Reading a nanobody interface with a lupin S-protein homolog

The target, an S-protein homolog from Lupinus luteus: MIMVGSSIHTLRFFSLSLLVVSLVTLSDGRSVNIKNYLRNDLLSILCRSEDKHLGMKVLNYERELTLPIEAKISKTSTFTCNMEWNGRIHKLDVFNSERDGKVGKDLKWSIQNDRPCLWNYSTNKYDLCKYSYS

The starting binder, a nanobody: QVQLQESGGGLVQAGGSLRLSCAASGSIPSNSIMGWYRQAPGKQRELVAAIEGDGEPHYANSVKGRFTISRDNAANTVYLQMNSLKPEDTAVYYCNVQSYSPRRGFQRYWGQGTQVTVSS

The predicted pose of the binder on its target:
């Protein structure tokens, strides 16, 4: 099997003659998942990394957005999301390599009015709520 | 710089219809989200409907099935067709454009609002 450490959402099958022209993006193997749990129905969201942005999206209640984490050579990297509801901008670093680099699993965020909460794999709940929007 | 001008608000009886329009002056990136927000007295502004650059619409649950958002990218205009209006729809309706570019970053533009009043 020819599987290049691809992101969760990017899988490309290549013929042998096209390996040299592969456009496979290196992936950390992890992703960031962002789920809308706002009491309001709609969340406007724009996420970006150092050189890229993922386009603006709207999430209905309980819908989610998944962002692959790009592999870097043990360097600081950050995914930041600007989120809008009720006419106000809320900002969150949904991935930060210094904060999250040692976590071996996907990061799953619940976007709530007061604060974001991270999924706790030990309890299977969004109960890690020591974060805040900026 | 983008400027937004709403039109189409007014007074209507419950069960009636209104069509809001919002024309944008200036250049709007093709990946922009255009939308409508509303704010009733004493309440926070809420997103009513949004439409992505590719035409995919999104609606708040309170307006699904009654309101239709659309956009004309050639005219830089977004529309909100509001049917089966209820007194609870009474609010100032604001046009909104959200966009991103590498040079300018995240940009958000608001219109001045248009009053919609639904009498019973």
């Amino acid at each position: 099997m020819i599987m290049v450490g691809s992101s969760i959402h990017t899988l490309r099958f290549f013929s042998l003659s096209l390996l040299v022209v592969s456009l496979v993006t290196l992936s950390d193997g992890r992703s960031v998942n962002i789920k809308n749990y706002l009491r309001n129905d709609l969340l406007s969201i724009l996420c970006r990394s150092e050189d890229k942005h993922l386009g603006m999206k709207v999430l209905n209640y309980e819908r989610e957005l998944t962002l692959p984490i790009e592999a870097k050579i043990s360097k600081t990297s950050t995914f930041t999301c600007n989120m809008e509801w009720n006419g106000r901008i809320h900002k969150l670093d949904v991935f930060n390599s210094e904060r999250d680099g040692k976590v071996g699993k996907d990061l799953k965020w619940s976007i709530q009015n007061d604060r974001p909460c991270l999924w706790n794999y030990s309890t299977n709940k969004y109960d890690l709520c020591k974060y805040s929007y900026s | 710089q983008v400027q937004l001008q709403e039109s189409g608000g007014g007074l209507v009886q419950a069960g009636g219809s209104l069509r809001l329009s919002c024309a944008a002056s200036g250049s709007i990136p093709s990946n922009s989200i255009m939308g409508w927000y509303r704010q009733a007295p004493g309440k926070q502004r809420e997103l009513v409907a949004a439409i992505e650059g590719d035409g995919e619409p999104h609606y708040a649950n309170s307006v699904k099935g009654r309101f239709t958002i659309s956009r004309d990218n050639a005219a830089n205009t977004v529309y909100l067709q509001m049917n089966s209006l209820k007194p609870e729809d009474t609010a100032v309706y604001y046009c909104n454009v959200q966009s991103y570019s590498p040079r300018r970053g995240f940009q958000r533009y608001w219109g001045q609002g248009t009053q919609v009043t639904v009498s019973s």

Both chains are numbered sequentially, without antibody numbering. Every structure and binding effect here is predicted by computation, not measured.

The site spans target strands and loops. The binder's I33, in CDR1, lies against target M56, K57 and V58, and its E52, in CDR2, pairs with target K57. From CDR3, Y100 and F106 cover a patch around target L46, while R108 reaches target E84, G87 and I89. Each variant is made from the reference, the best design so far, and compared with it.

Problem. Is predicted binding improved by Y100R?

Solution. It appears not; it worsens. The tyrosine rests on target L46, R48 and H53, whereas the arginine variant has no reliable bound model. A positive charge beside target R48 may be unwelcome. The starting design remains the reference.

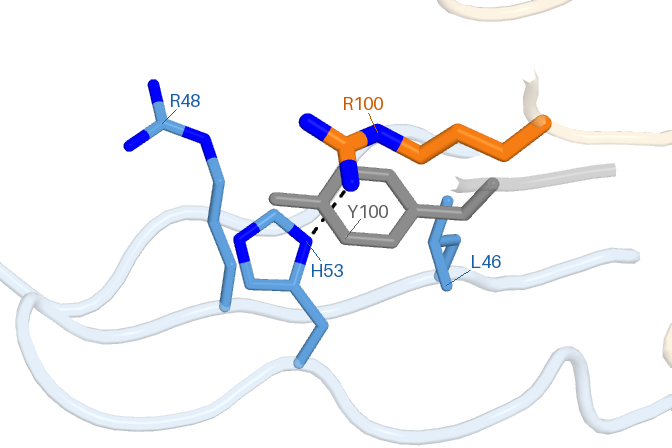
Y100R beside target L46, R48 and H53, with the old side chain gray, the new one orange and target residues blue. Each close-up shows one of several predicted models, with close polar atoms joined by dashes; the text follows the consensus of the predictions, so the two can differ.

Problem. Tell me whether the variant with I33S and Y100P gains or loses predicted affinity.

Solution. It loses some. No dependable complex emerges. Serine offers less nonpolar surface to target M56, K57 and V58, and proline removes the aromatic ring from target L46, R48 and H53. This pair cannot tell us which mutation matters.

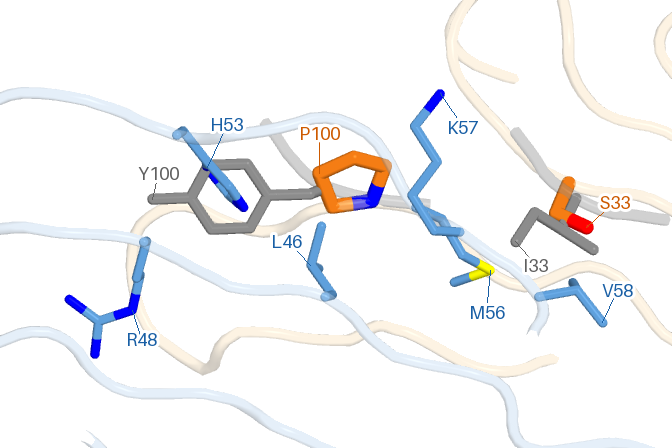
I33S and Y100P with target L46, R48, H53, M56, K57 and V58.

Problem. How does F106Y look for predicted binding?

Solution. Very promising: it improves greatly. The ring stays on target M56 and I89 but leaves L46, and binder Y59 gains a backbone hydrogen bond to target N60. The added hydroxyl may suit the patch's polar rim, though the contacts hardly explain so large a gain. F106Y joins the reference.

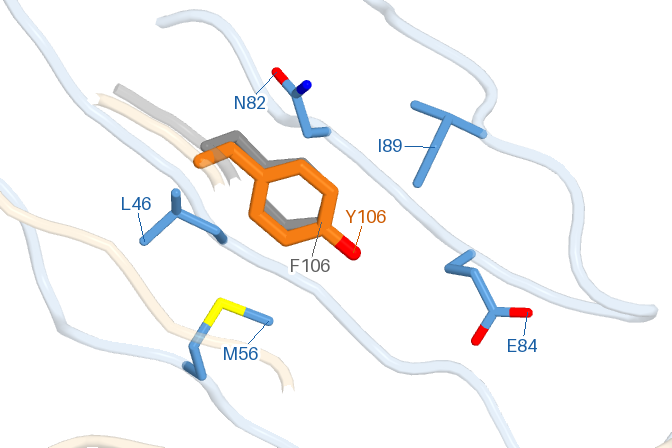
F106Y among target L46, M56, N82, E84 and I89.

Problem. Does the variant with S99G and Y106G retain less predicted affinity than the reference?

Solution. Yes, far less, and its placement becomes uncertain. Binder S99 only grazes target M56, whereas Y106 covers M56 and I89. Losing that ring is a plausible cause, but two glycines could also loosen CDR3.

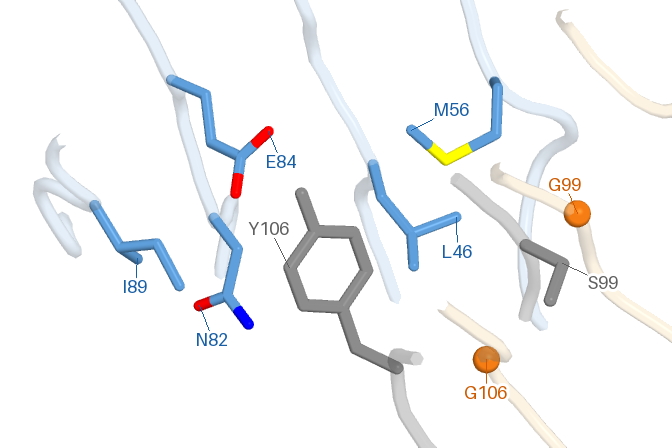
S99G and Y106G with target L46, M56, N82, E84 and I89.

Problem. Does Y100W improve this binder in the predictions?

Solution. It appears not; little changes. Tryptophan covers target L46, R48 and H53 as tyrosine does, but lacks its hydrogen bond to R48. That bond seems dispensable. The reference keeps Y100.

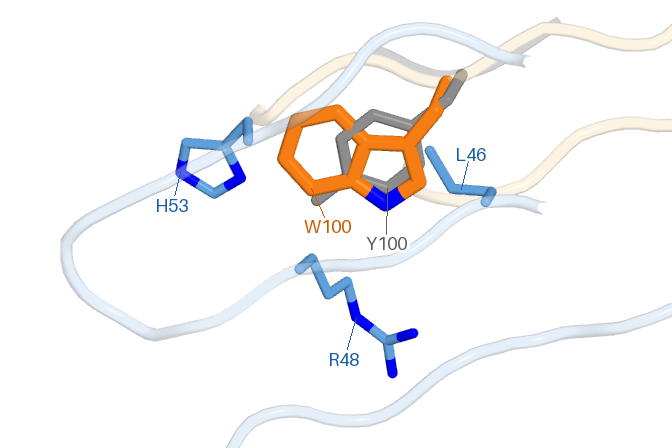
Y100W against target L46, R48 and H53.

Problem. With Y59S and Q98L together, is predicted affinity gained or lost?

Solution. Neither; it is about the same. Binder position 59, in CDR2, still bonds to target N60 through its backbone. In CDR3, leucine keeps target M56 and trades glutamine's hydrogen bond to S44 for contact with E84. Gains and losses elsewhere may balance out. Neither mutation is kept.

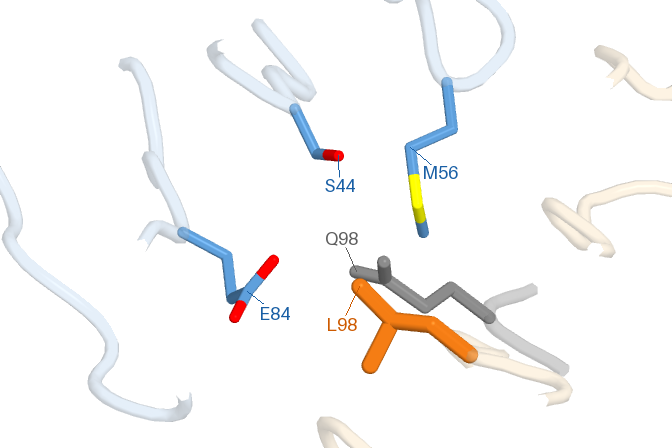
Q98L near target S44, M56 and E84.

Problem. What is the binding forecast for Q98R?

Solution. Poor; predicted binding deteriorates. Arginine preserves the contacts with target S44 and M56 and adds a salt bridge to E84, as does binder R108, while framework Y37 stops packing there. Perhaps two arginines crowd one carboxylate. A new salt bridge need not be a net gain.

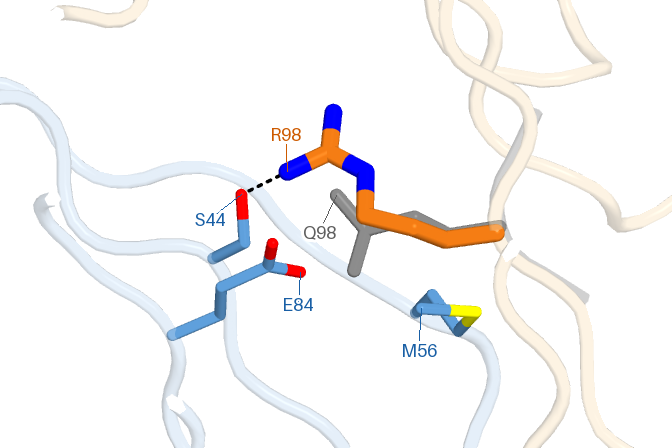
Q98R near target S44, M56 and E84.

Problem. Do E52S and R108H leave less predicted affinity than the reference has?

Solution. Yes, they leave less. Serine holds no lasting contact, giving up glutamate's salt bridge to target K57 and hydrogen bond to the V58 backbone. Histidine touches target E84 but abandons G87 and I89. Either loss could be responsible.

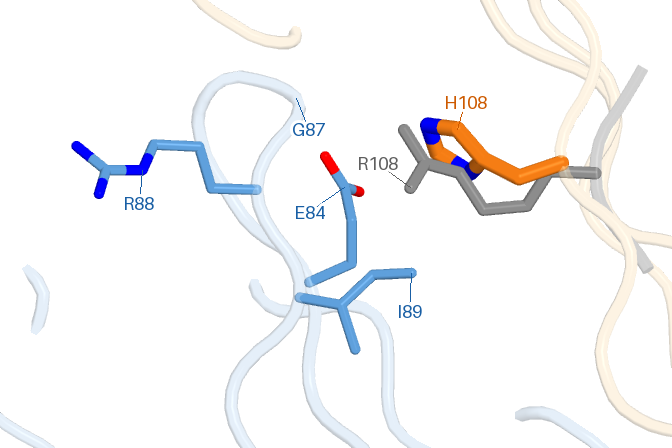
R108H with target E84, G87, R88 and I89.

Problem. Is modelled binding improved by E52Y with Q98K?

Solution. It appears not; it worsens sharply, with no trustworthy bound arrangement. Tyrosine puts a bulky, neutral ring where glutamate meets target K57 and V58, and lysine adds charge where glutamine meets S44 and M56. Their effects cannot be separated.

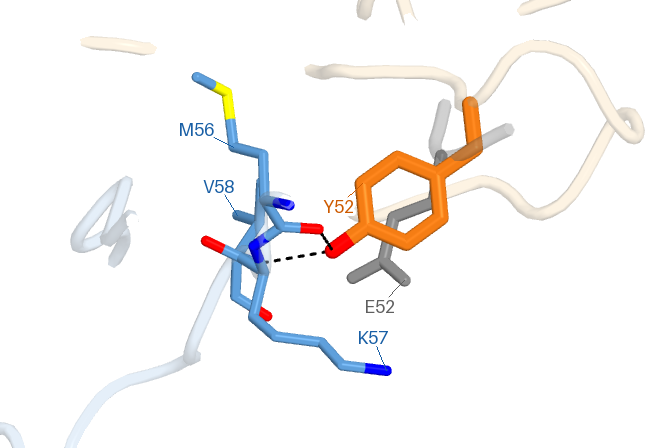
E52Y beside target M56, K57 and V58.

Problem. Tell me whether Y100P alone gains or loses predicted affinity.

Solution. Neither; it is roughly unchanged. Proline keeps target L46 and H53 but releases R48. Binder N31 gains contact with target G55 and M56, and Y106 reaches L46, perhaps compensating. This casts suspicion on I33S in the earlier pair, although that variant also lacked Y106. The reference stands.

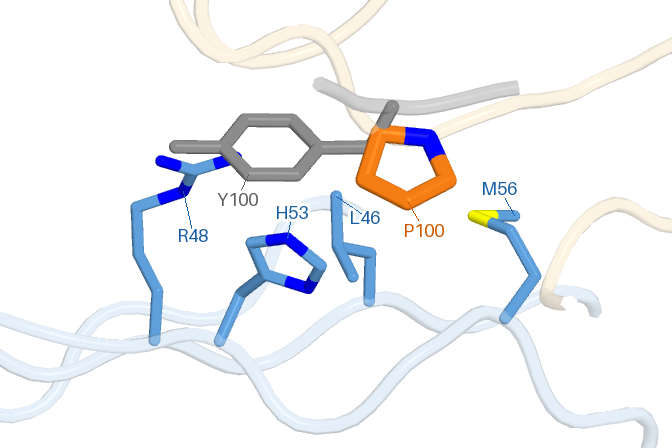
Y100P with target L46, R48, H53 and M56.

Problem. How does Y106M look in the binding predictions?

Solution. Very poor; binding is expected to deteriorate steeply. Methionine keeps target M56 and I89 and adds L46 and N82, while binder Y59 loses its bond to target N60. Touching more is evidently not enough; a flexible chain may seat the binder less well than tyrosine's rigid, hydroxyl-bearing ring.

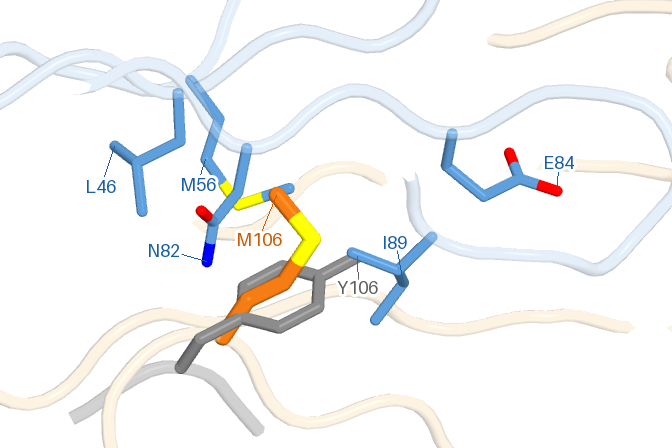
Y106M among target L46, M56, N82, E84 and I89.

Problem. Does the variant with H58Y and Q98R retain less predicted affinity?

Solution. Yes, far less, and no convincing complex forms. Binder H58, in CDR2, rests on target V58, where tyrosine may be too large. Q98R is already unfavorable alone, so H58Y probably adds to the harm.

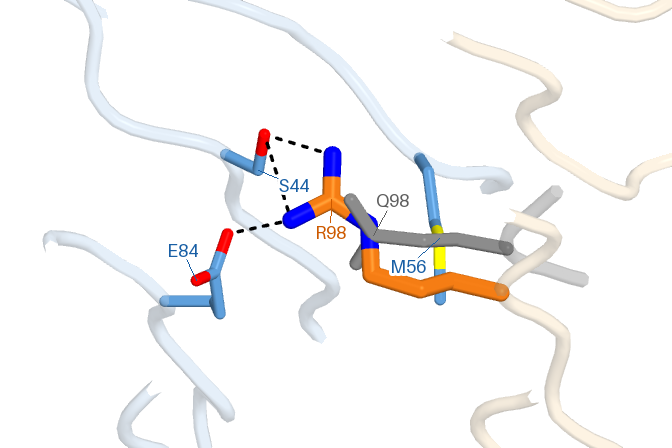
Q98R with target S44, M56 and E84.

Problem. Is this binder predicted to benefit from Y59I?

Solution. It appears not; the result is much the same. The hydrogen bond to target N60 survives, as it does with serine, presumably because any of these residues can supply the backbone. Binder A60 and N61 add packing on target L42 and D41 without evident benefit. Y59 stays.

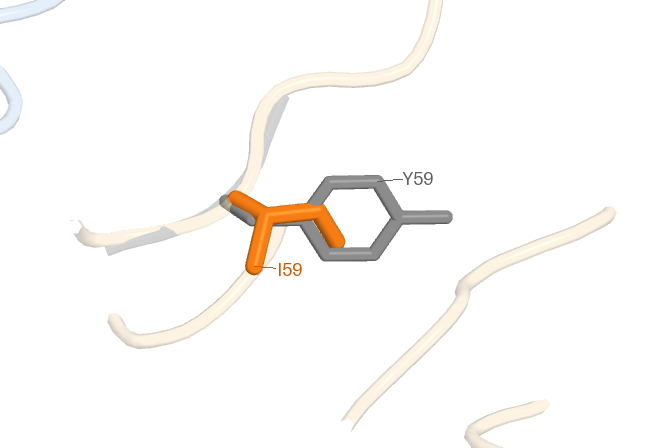
Y59I, with no target residue close enough to be drawn.

Problem. Do E52G and Y100G together gain or lose predicted affinity?

Solution. They lose a great deal. Position 52 lets go of target K57 and V58, and position 100 merely brushes L46, H53 and M56. Backbone bonds to target N60 and D41 also vanish. Removing both side chains may unsettle the whole interface.

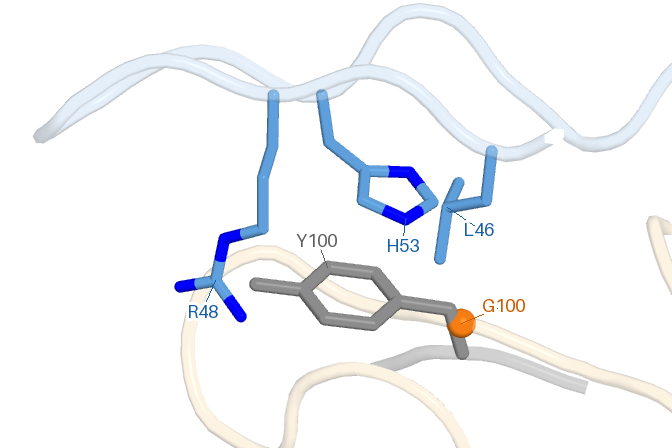
Y100G near target L46, R48 and H53.

Problem. How do S99A and Y106L look for modelled binding?

Solution. Very poor; it falls markedly. Alanine skims target M56 just as serine does. Leucine keeps M56 but exchanges I89 for N82, and binder N61 loses its backbone bond to target D41. Given Y106M, the missing tyrosine is the likelier cause, though it is not isolated here.

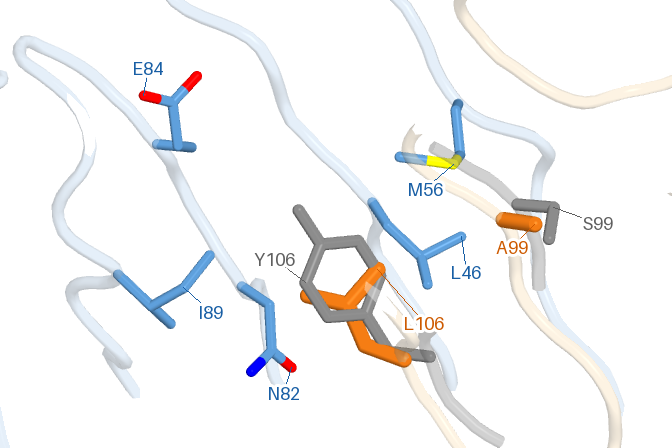
S99A and Y106L with target L46, M56, N82, E84 and I89.

Problem. Does the variant with E52Q and R108S retain less predicted affinity than the reference?

Solution. No, it holds more. Glutamine gives up the salt bridge yet still lies against target K57 and bonds to the V58 backbone, suggesting that reach matters more than charge. Serine leaves target G87 and I89 and hydrogen-bonds to E84, which binder Y37 releases. Binder Y106 spreads onto target L46 and N82. Neither mutation can claim sole credit, and both join the reference.

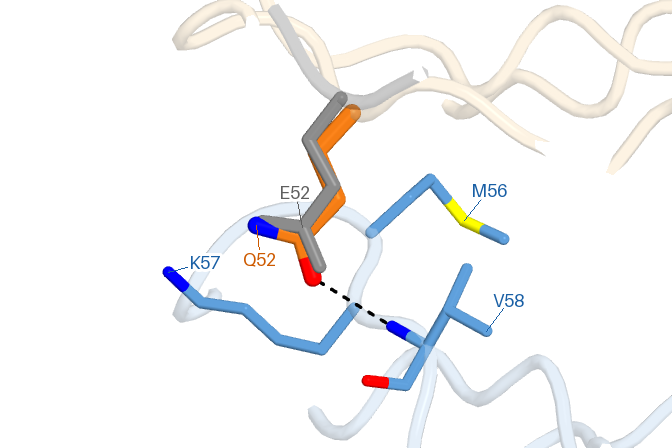
E52Q beside target M56, K57 and V58.

The best design overall carries E52Q, F106Y and R108S. It is predicted to bind far better than the start, with a confidently modelled interface.

Its sequence: QVQLQESGGGLVQAGGSLRLSCAASGSIPSNSIMGWYRQAPGKQRELVAAIQGDGEPHYANSVKGRFTISRDNAANTVYLQMNSLKPEDTAVYYCNVQSYSPRRGYQSYWGQGTQVTVSS

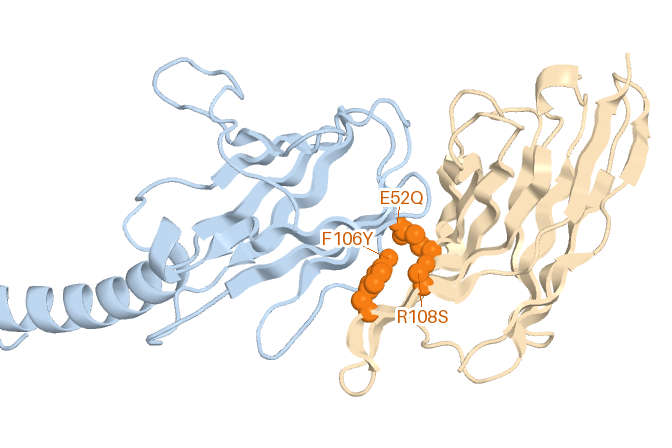
The final complex, with the target pale blue, the binder pale orange and side chains differing from the start as orange spheres.

What, then, does this target want? Above all, the predictions favor tyrosine at binder position 106, covering target L46, M56 and I89 and, in the final model, hydrogen-bonding to E84. They favor glutamine or glutamate at 52, long and polar enough to follow target K57 and bond to the V58 backbone. Neutral, polar Q98 and S108 meet target E84, although S108 is tested only alongside Q52. Nonpolar I33 stays on target M56 to V58, while binder positions 59 and 61 contribute backbone bonds.

Position 100 accepts tyrosine, tryptophan or proline against target L46 and H53, and position 59 tolerates different side chains. The predictions argue against arginine at 98 or 100 and methionine at 106, and, on the weaker evidence of paired mutations, against shrinking 33 or 52 or putting leucine or glycine at 106.